Student: What surface does this nanobody cover on its target, the CBM6 domain of endo-1,4-beta-xylanase Z from Acetivibrio thermocellus?

The target is TRIEAEDYDGINSSSIEIIGVPPEGGRGIGYITSGDYLVYKSIDFGNGATSFKAKVANANTSNIELRLNGPNGTLIGTLSVKSTGDWNTYEEQTCSISKVTGINDLYLVFKGPVNIDWFTFG

The starting nanobody is EVQLLESGGGEVQPGGSLRLSCAASGFTVSSYHMHWYRQAPGKQREWVSTINRKGVLFYAESVKGRFTISRDNAKNTLYLQMSSLRAEDTAVYYCARTDLYDMIPSVWGQGTLVTVKP

Predicted structure:
């Protein structure tokens, strides 16, 4: 199930802003700096999720660490965000994760800027 | 009327420095996300640097450590201090404003040319 990035339950940042996202003018998260994180509580991974996909834009490159139950919690995967050429050209990018079952709090821990619209586990 | 006016461009030797200015009128620069972009001959316009409305600074990897974005709220002016200039920095430099919840900058200056001599 698709999770909207702006629907976080917790935030640790002094820079993050809600941004508009093309083409529909929906909303996402931008102005992220390294060390920022967003919290999504009670995410149900079901019988096992093994992949993470996010709709992202980035004029640079960066990493998103996926951690459970704390900003320094179990690292289940890292999305190495590739450049999309600018901050308004969004692409789906995917990484593998350690198999995760059941209900966990998800922490997206950012290691650099990225604009993010939504994400999903598969 | 909302306007952005860049200045400070010119010719410089490799390794040199220039400071670009962007005078804003019709709005307060500290209330918006403000950016520098550049466009080299035959290339698409590319993002260089941002100071967001909260004062946080962002840089393209190609300029990090060499360029510094800043603003002077009393003068309502955005700056780009460029140092250690290289031939690939040759471009027309534009300042730009993005409104909150906009997807792309909606206000652009006319640009100022920076030429780094071989």
């Amino acid at each position: 199930t698709r999770i909207e990035a702006e629907d976080y339950d917790g935030i640790n940042s002094s820079s993050i802003e809600i941004i508009g996202v093309p083409p529909e003018g929906g909303r996402g998260i931008g102005y992220i700096t390294s060390g920022d994180y967003l919290v999504y509580k009670s995410i149900d991974f079901g019988n096992g999720a093994t992949s993470f996909k996010a709709k992202v834009a980035n004029a640079n490159t960066s990493n998103i660490e996926l951690r459970l139950n704390g900003p320094n919690g179990t690292l289940i995967g890292t999305l190495s965000v590739k450049s999309t050429g600018d901050w308004n050209t969004y692409e789906e990018q995917t990484c593998s994760i350690s198999k995760v079952t059941g209900i966990n709090d998800l922490y997206l821990v950012f290691k650099g800027p990225v604009n993010i619209d939504w994400f999903t586990f598969g | 009327e909302v306007q952005l006016l860049e200045s400070g461009g010119g010719e410089v030797q490799p390794g040199g420095s220039l400071r670009l200015s962007c005078a804003a009128s019709g709005f307060t620069v500290s209330s918006y996300h403000m950016h520098w972009y550049r466009q080299a001959p035959g290339k698409q316009r590319e993002w260089v640097s941002t100071i967001n409305r909260k004062g946080v600074l962002f840089y393209a990897e190609s300029v990090k450590g060499r360029f510094t974005i800043s603003r002077d709220n009393a003068k309502n002016t955005l700056y780009l201090q460029m140092s250690s200039l290289r031939a690939e920095d040759t471009a027309v430099y534009y300042c730009a404003r993005t409104d909150l919840y906009d997807m792309i900058p909606s206000v652009w200056g006319q640009g100022t040319l920076v030429t780094v001599k071989p």

Tutor: It covers a patch of strands and neighbouring loops. Numbering sequentially along each chain, rather than by an antibody scheme, target Y31 meets binder H33 in CDR1 and N52 and F58 in CDR2. Acidic target E17 pairs with binder R53 and K54. CDR3 reaches the target around G20 and N88, while framework W47 rests against target A59 and W87. All structures and binding effects here are model predictions, with no experiment behind them.

Student: What comes of the first trial, N52T in CDR2 with I104V in CDR3?

Tutor: The pair is predicted to be advantageous and becomes the working design, on which further replacements build. T52 stays against target Y31 but loses asparagine's hydrogen bond to the target S15 backbone, and the shorter V104 only grazes target N88. Binder K54 also loses contacts with target S15, I16 and E17. These losses don't explain the gain, and neither replacement can be credited alone.

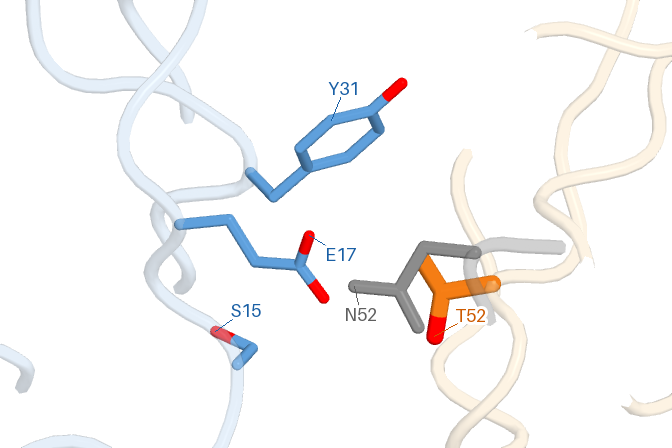
N52T near target S15, E17 and Y31, with the old side chain gray, the new one orange and target residues blue. Dashes in these pictures mark polar contacts in a single prediction; the text goes by what most predictions agree on, which may be fewer bonds.

Student: What about removing a CDR2 charge with K54Q?

Tutor: It is level by the score, so K54 stays. The lysine only brushes target S14 and E17, whereas glutamine hydrogen-bonds to E17. An added bond need not bring a net benefit.

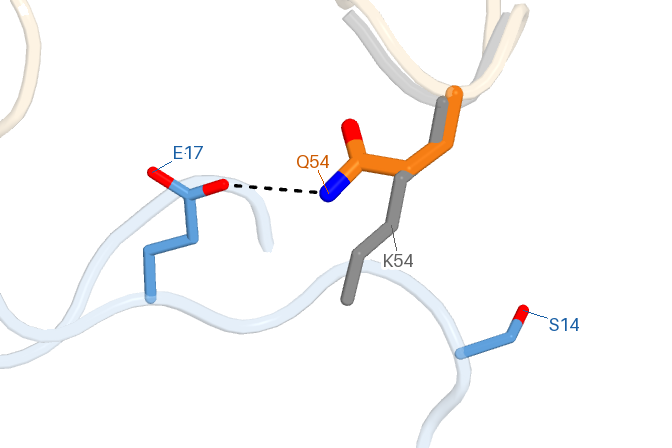
K54Q beside target S14 and E17.

Student: And adding a charge to CDR3 with M103K?

Tutor: That is predicted to be tolerated, without a gain, and is not adopted. Methionine lies against target I19 and Y31, its backbone hydrogen-bonded to target N88. Lysine instead runs along target G20, V21 and P22 and forms a salt bridge with E24, apparently an even trade.

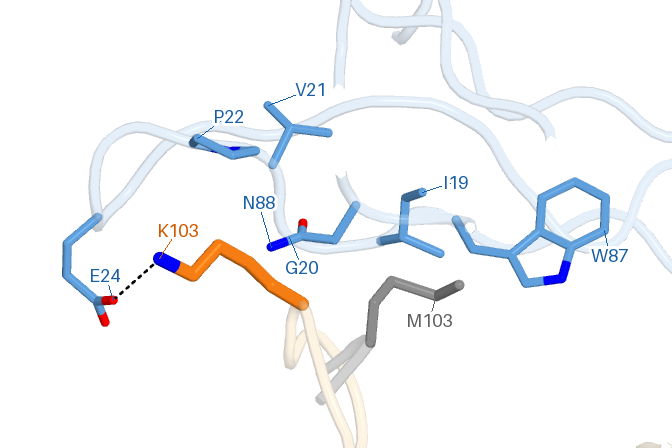
M103K with target I19 through P22, E24, W87 and N88.

Student: How do V56Q and F58M fare together in CDR2?

Tutor: They are far inferior by the score. In the working design, V56 touches target S15 and the F58 ring fits against target Y31, I32, T33 and P113. The variant has no reliable placement. Flexible side chains may fit this surface poorly, though either replacement could be responsible.

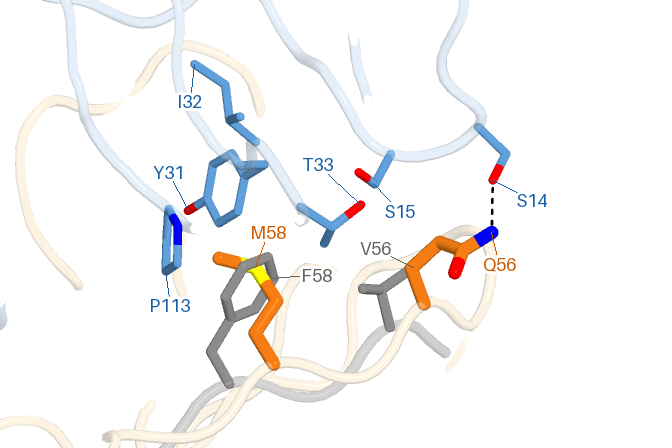
V56Q and F58M with target S14, S15, Y31, I32, T33 and P113.

Student: What happens in CDR3 with Y101G and the reversal V104I?

Tutor: The combination is predicted to be tolerated, and the working design stands. Binder position 101 hydrogen-bonds to target G20 backbone to backbone, which glycine can still do. I104 gains packing against target P22, while binder R53 loses its salt bridge to target E17.

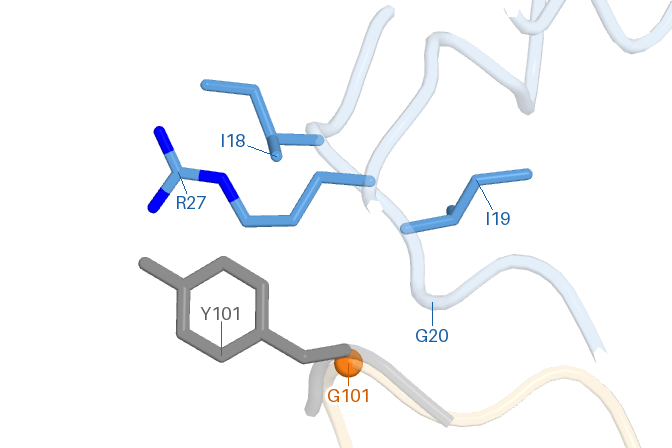
Y101G near target I18, I19, G20 and R27.

Student: Suppose V56Q comes with M103I instead?

Tutor: That is predicted to be severely damaging. With no dependable pose, neither valine's contact with target S15 nor methionine's with target I19 and Y31 has a clear successor. Both trials containing V56Q fare badly, which casts suspicion on it without isolating it.

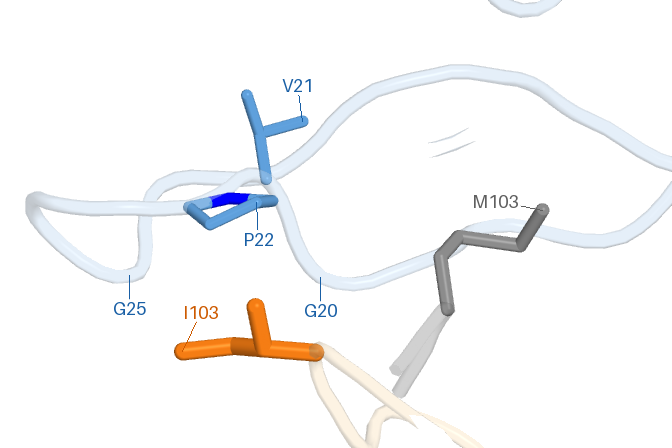
M103I near target G20, V21, P22 and G25, with the old binder overlaid on the new pose.

Student: What of H33L in CDR1 with V56H?

Tutor: By the score, this pair is greatly inferior. H33 hydrogen-bonds to target E17 while leaning on Y31. Leucine's side chain cannot make that bond, and histidine brings a larger, polar ring to binder position 56. Either might matter, but the resulting pose is too uncertain to say.

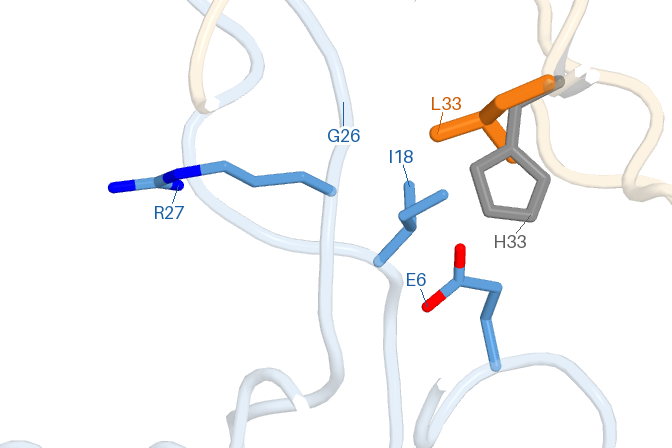
H33L near target E6, I18, G26 and R27, with the old binder overlaid on the new pose.

Student: How does M103L do alone?

Tutor: It is predicted to be highly damaging, although both residues are hydrophobic. Leucine lies along target G20, V21, P22 and G25, giving up target I19, Y31 and the backbone bond to N88. Lysine makes a similar shift without penalty, so perhaps its salt bridge supplies compensation that leucine lacks.

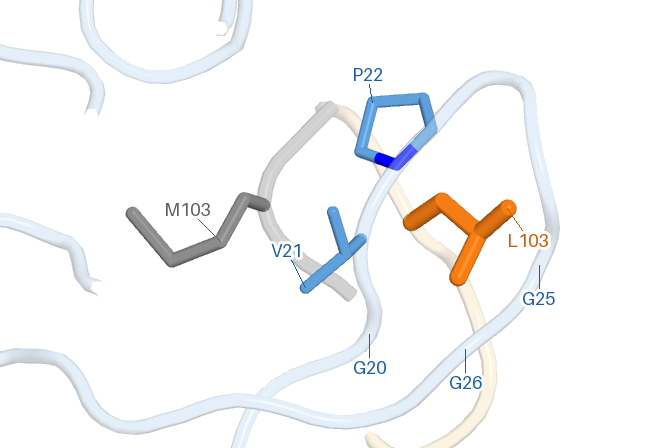
M103L near target G20, V21, P22, G25 and G26, with the old binder overlaid on the new pose.

Student: And H33F combined with V104N?

Tutor: The result is far inferior by the score, and the binder cannot be placed with confidence. Phenylalanine keeps a ring but lacks histidine's nitrogens for bonding to target E17. V104 has little contact with target N88 to lose, yet the polar asparagine may share the blame.

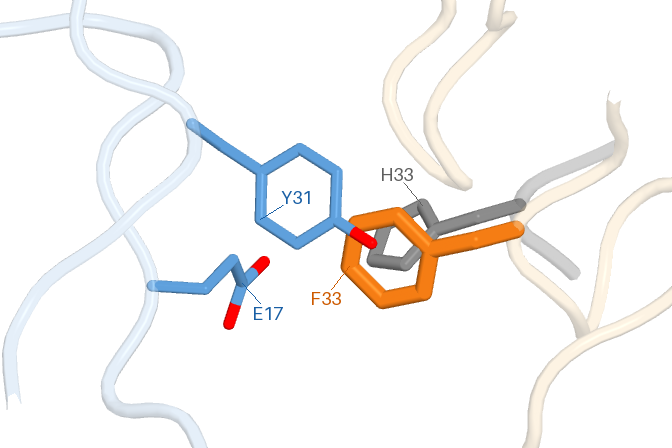
H33F beside target E17 and Y31.

Student: What does the longer side chain of T52Q do?

Tutor: It is predicted to be damaging. Threonine simply rests on target Y31. Glutamine keeps that contact, packs against target S15, and hydrogen-bonds to the S15 backbone and to E17. The richer contacts don't explain the decline, though immobilizing a flexible polar group and stripping away its water may cost more than the bonds repay.

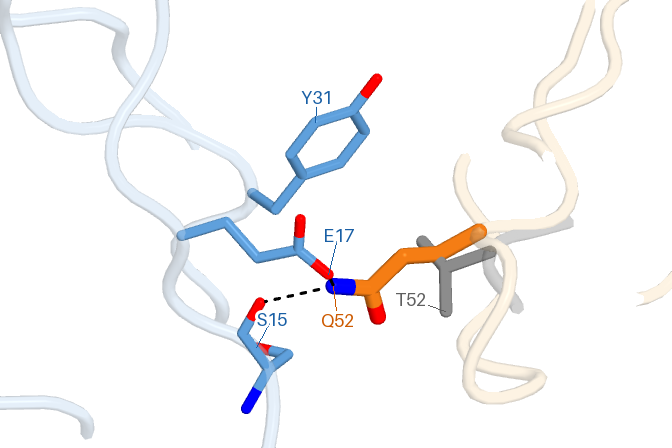
T52Q among target S15, E17 and Y31.

Student: What about H33M by itself?

Tutor: This is predicted to be very damaging, and here the position is isolated. Histidine's contacts with target E17 and Y31 give way to an unreliable pose. I infer that hydrophobic bulk cannot substitute for a ring that also hydrogen-bonds, which fits the leucine and phenylalanine trials too.

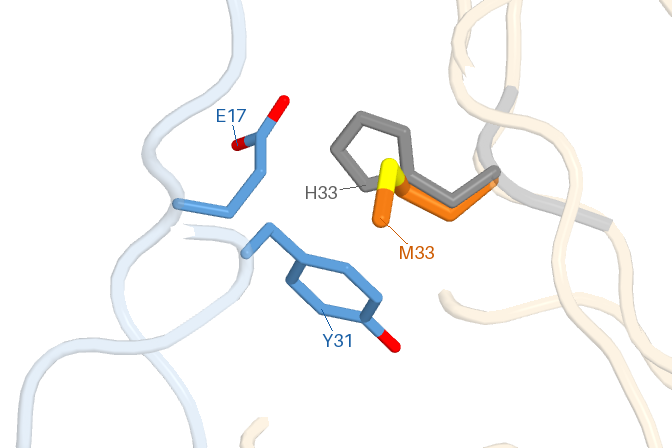
H33M near target E17 and Y31, with the old binder overlaid on the new pose.

Student: And Y101G with V104 left in place?

Tutor: It is slightly superior by the score and joins the working design. The backbone bond to target G20 survives, so the tyrosine ring seems dispensable. Glycine may let CDR3 settle more comfortably, a small benefit that is not apparent alongside V104I.

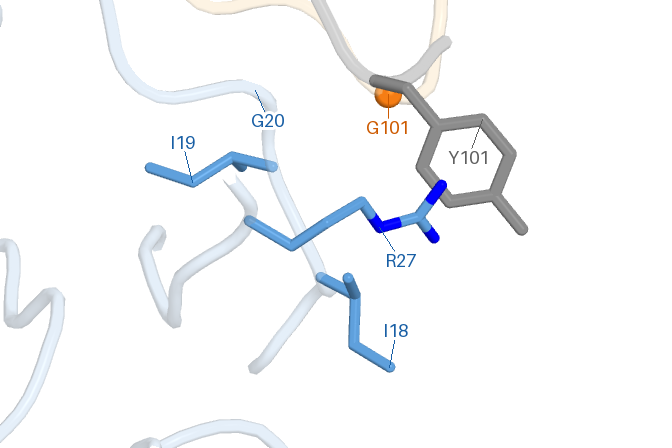
Y101G alongside target I18, I19, G20 and R27.

Student: How does CDR2 take T52W with Y59L?

Tutor: They are predicted to be strongly damaging. T52 contacts target Y31 and the Y59 backbone bonds to target N60, but no trustworthy pose remains afterwards. Tryptophan may be too bulky here, although the effect of Y59L cannot be separated.

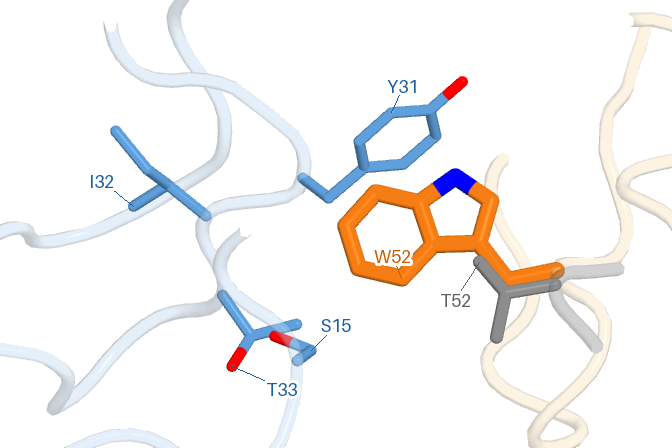
T52W near target S15, Y31, I32 and T33.

Student: What follows from F58S alone?

Tutor: That design is far inferior by the score and has no convincing placement. Small, polar serine cannot span target Y31, I32, T33 and P113 as phenylalanine does. This suggests that the ring's broad packing is a main support of the interface.

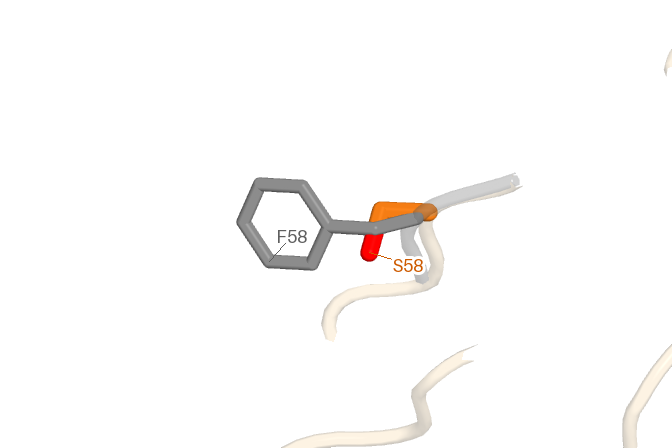
F58S with the old binder overlaid on the new pose and no target residue near enough to draw.

Student: What about T52M paired with V56S?

Tutor: Together they are predicted to be severely damaging. The old contacts with target Y31 and S15 have no readable counterparts, because the pose is uncertain. Threonine and valine are both compact and branch near the backbone, a shape that may suit these sites, but the pair hides their separate effects.

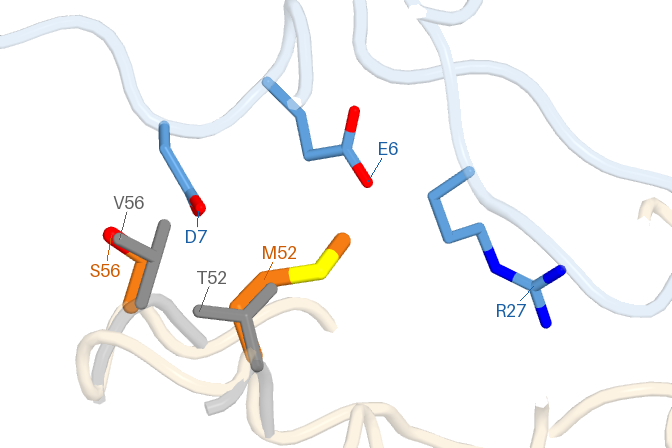
T52M and V56S near target E6, D7 and R27, with the old binder overlaid on the new pose.

Student: How does L100K in CDR3 compare?

Tutor: It is about equal by the score and is not kept. Neither side chain has a consistent target contact, which may explain the tolerance. Elsewhere, binder F58 and E61 lose their packing against target I32 and N60 respectively, at no evident cost.

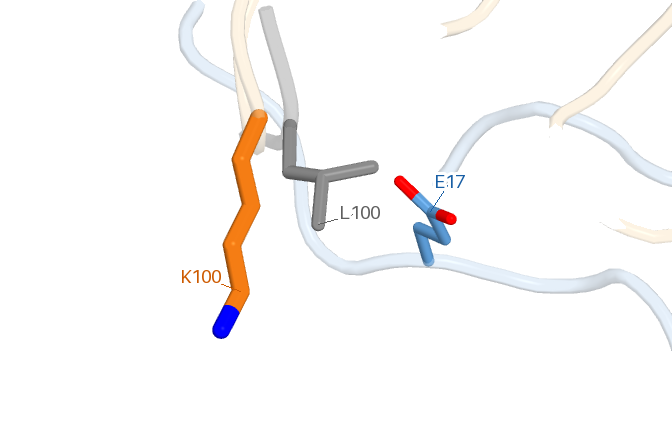
L100K with target E17.

Student: And H33V together with K54T?

Tutor: This pair is predicted to be highly damaging. V33 still touches target Y31 but loses the hydrogen bond to E17, while T54, like lysine, only skims target S14. Binder F58 and E61 shed the same contacts as in the tolerated L100K trial. The missing E17 bond is therefore the likeliest cause, though that remains an inference.

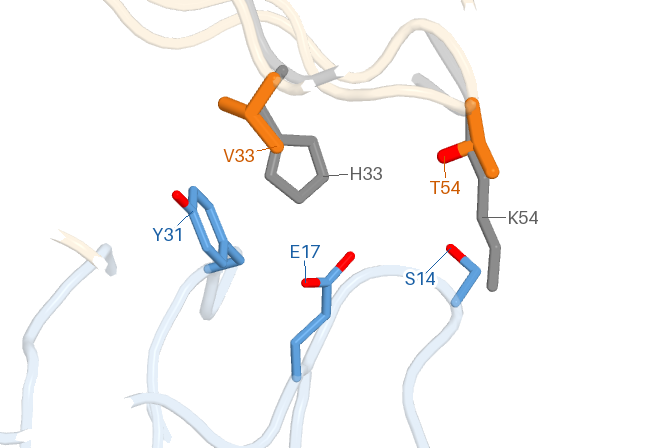
H33V and K54T near target S14, E17 and Y31.

Student: What happens with R53Y in CDR2 and L100I in CDR3?

Tutor: They are superior by the score, and both enter the working design. Arginine's salt bridge to target E17 disappears, and Y53 and I100 make only glancing contact with that residue. However, the binder's G101 backbone now bonds to target E17, its D102 backbone to target Y31, and K54 to the target S14 backbone. The benefit may come from the loops reseating, with neither replacement isolated as the cause.

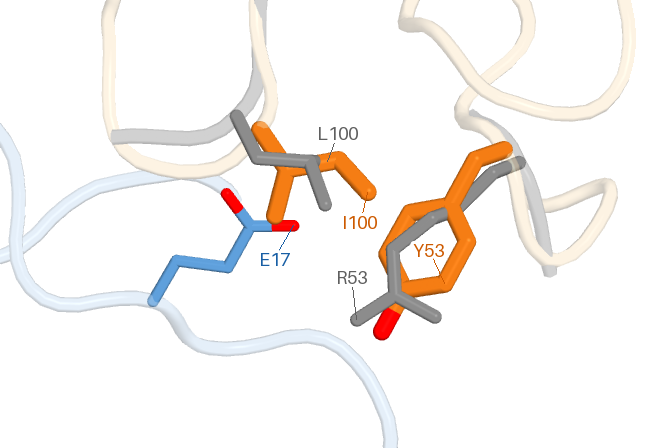
R53Y and L100I around target E17.

Student: What do the larger side chains of M103W and V104M bring?

Tutor: They are predicted to be tolerated, with no gain, and are not carried forward. M103 now nestles against target I19, Y31, W87 and N88. Tryptophan retains the Y31 and W87 packing and the backbone bond to N88, while M104 packs against N88 where valine only grazes it. Binder K54 loses its bond to target S14. Preserving much of methionine's arrangement may explain why tryptophan is accommodated.

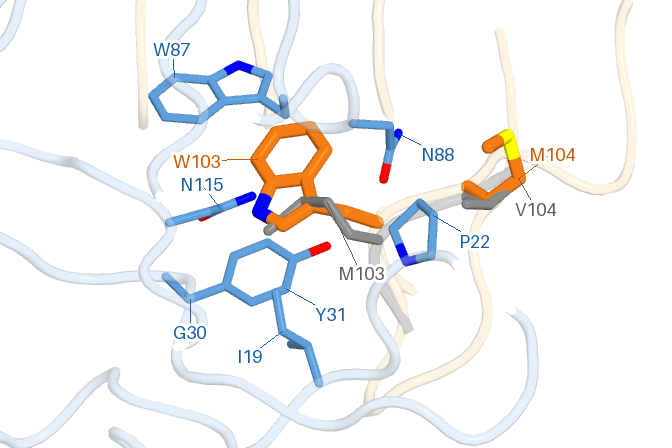
M103W and V104M with target I19, P22, Y31, W87 and N88.

Student: Which design is best overall?

Tutor: The one carrying N52T, R53Y, L100I, Y101G and I104V. It is far superior to the start by the score, and its interface is predicted with confidence.

Its sequence is EVQLLESGGGEVQPGGSLRLSCAASGFTVSSYHMHWYRQAPGKQREWVSTITYKGVLFYAESVKGRFTISRDNAKNTLYLQMSSLRAEDTAVYYCARTDIGDMVPSVWGQGTLVTVKP

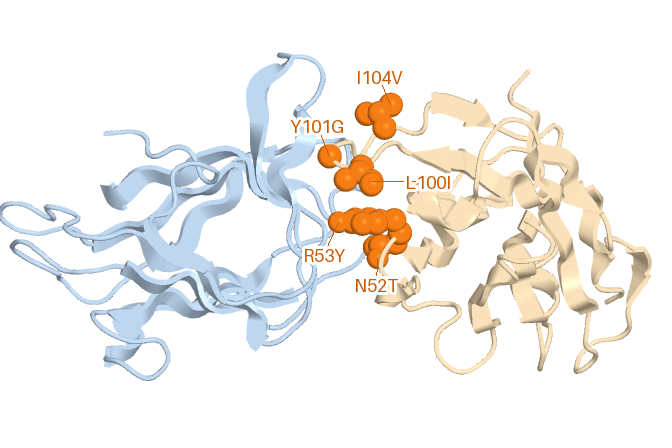
The whole final complex, with the target pale blue, the binder pale orange and side chains that differ from the start as orange spheres.

Student: So what does this target want from a binder?

Tutor: The predictions favor close packing around target Y31 and hydrogen bonds to target E17, where a salt bridge is dispensable. On the binder, the clearest preferences are histidine at 33, serving both residues, and a broad phenylalanine ring at 58. Compact threonine suits 52, and valine seems to suit 56, although that evidence comes only from paired replacements. Binder W47 against target A59 and W87, and the Y59 and E61 backbones at target N60, complete the interface but are never tested alone.

In CDR3, the predictions favor backbone hydrogen bonds from G101, D102 and M103, with methionine's side chain against target I19, Y31 and W87. Lysine is tolerated at 103, as is tryptophan alongside V104M. What they disfavor is leucine at 103, purely hydrophobic residues at 33, long or bulky ones at 52, and losing the ring at 58.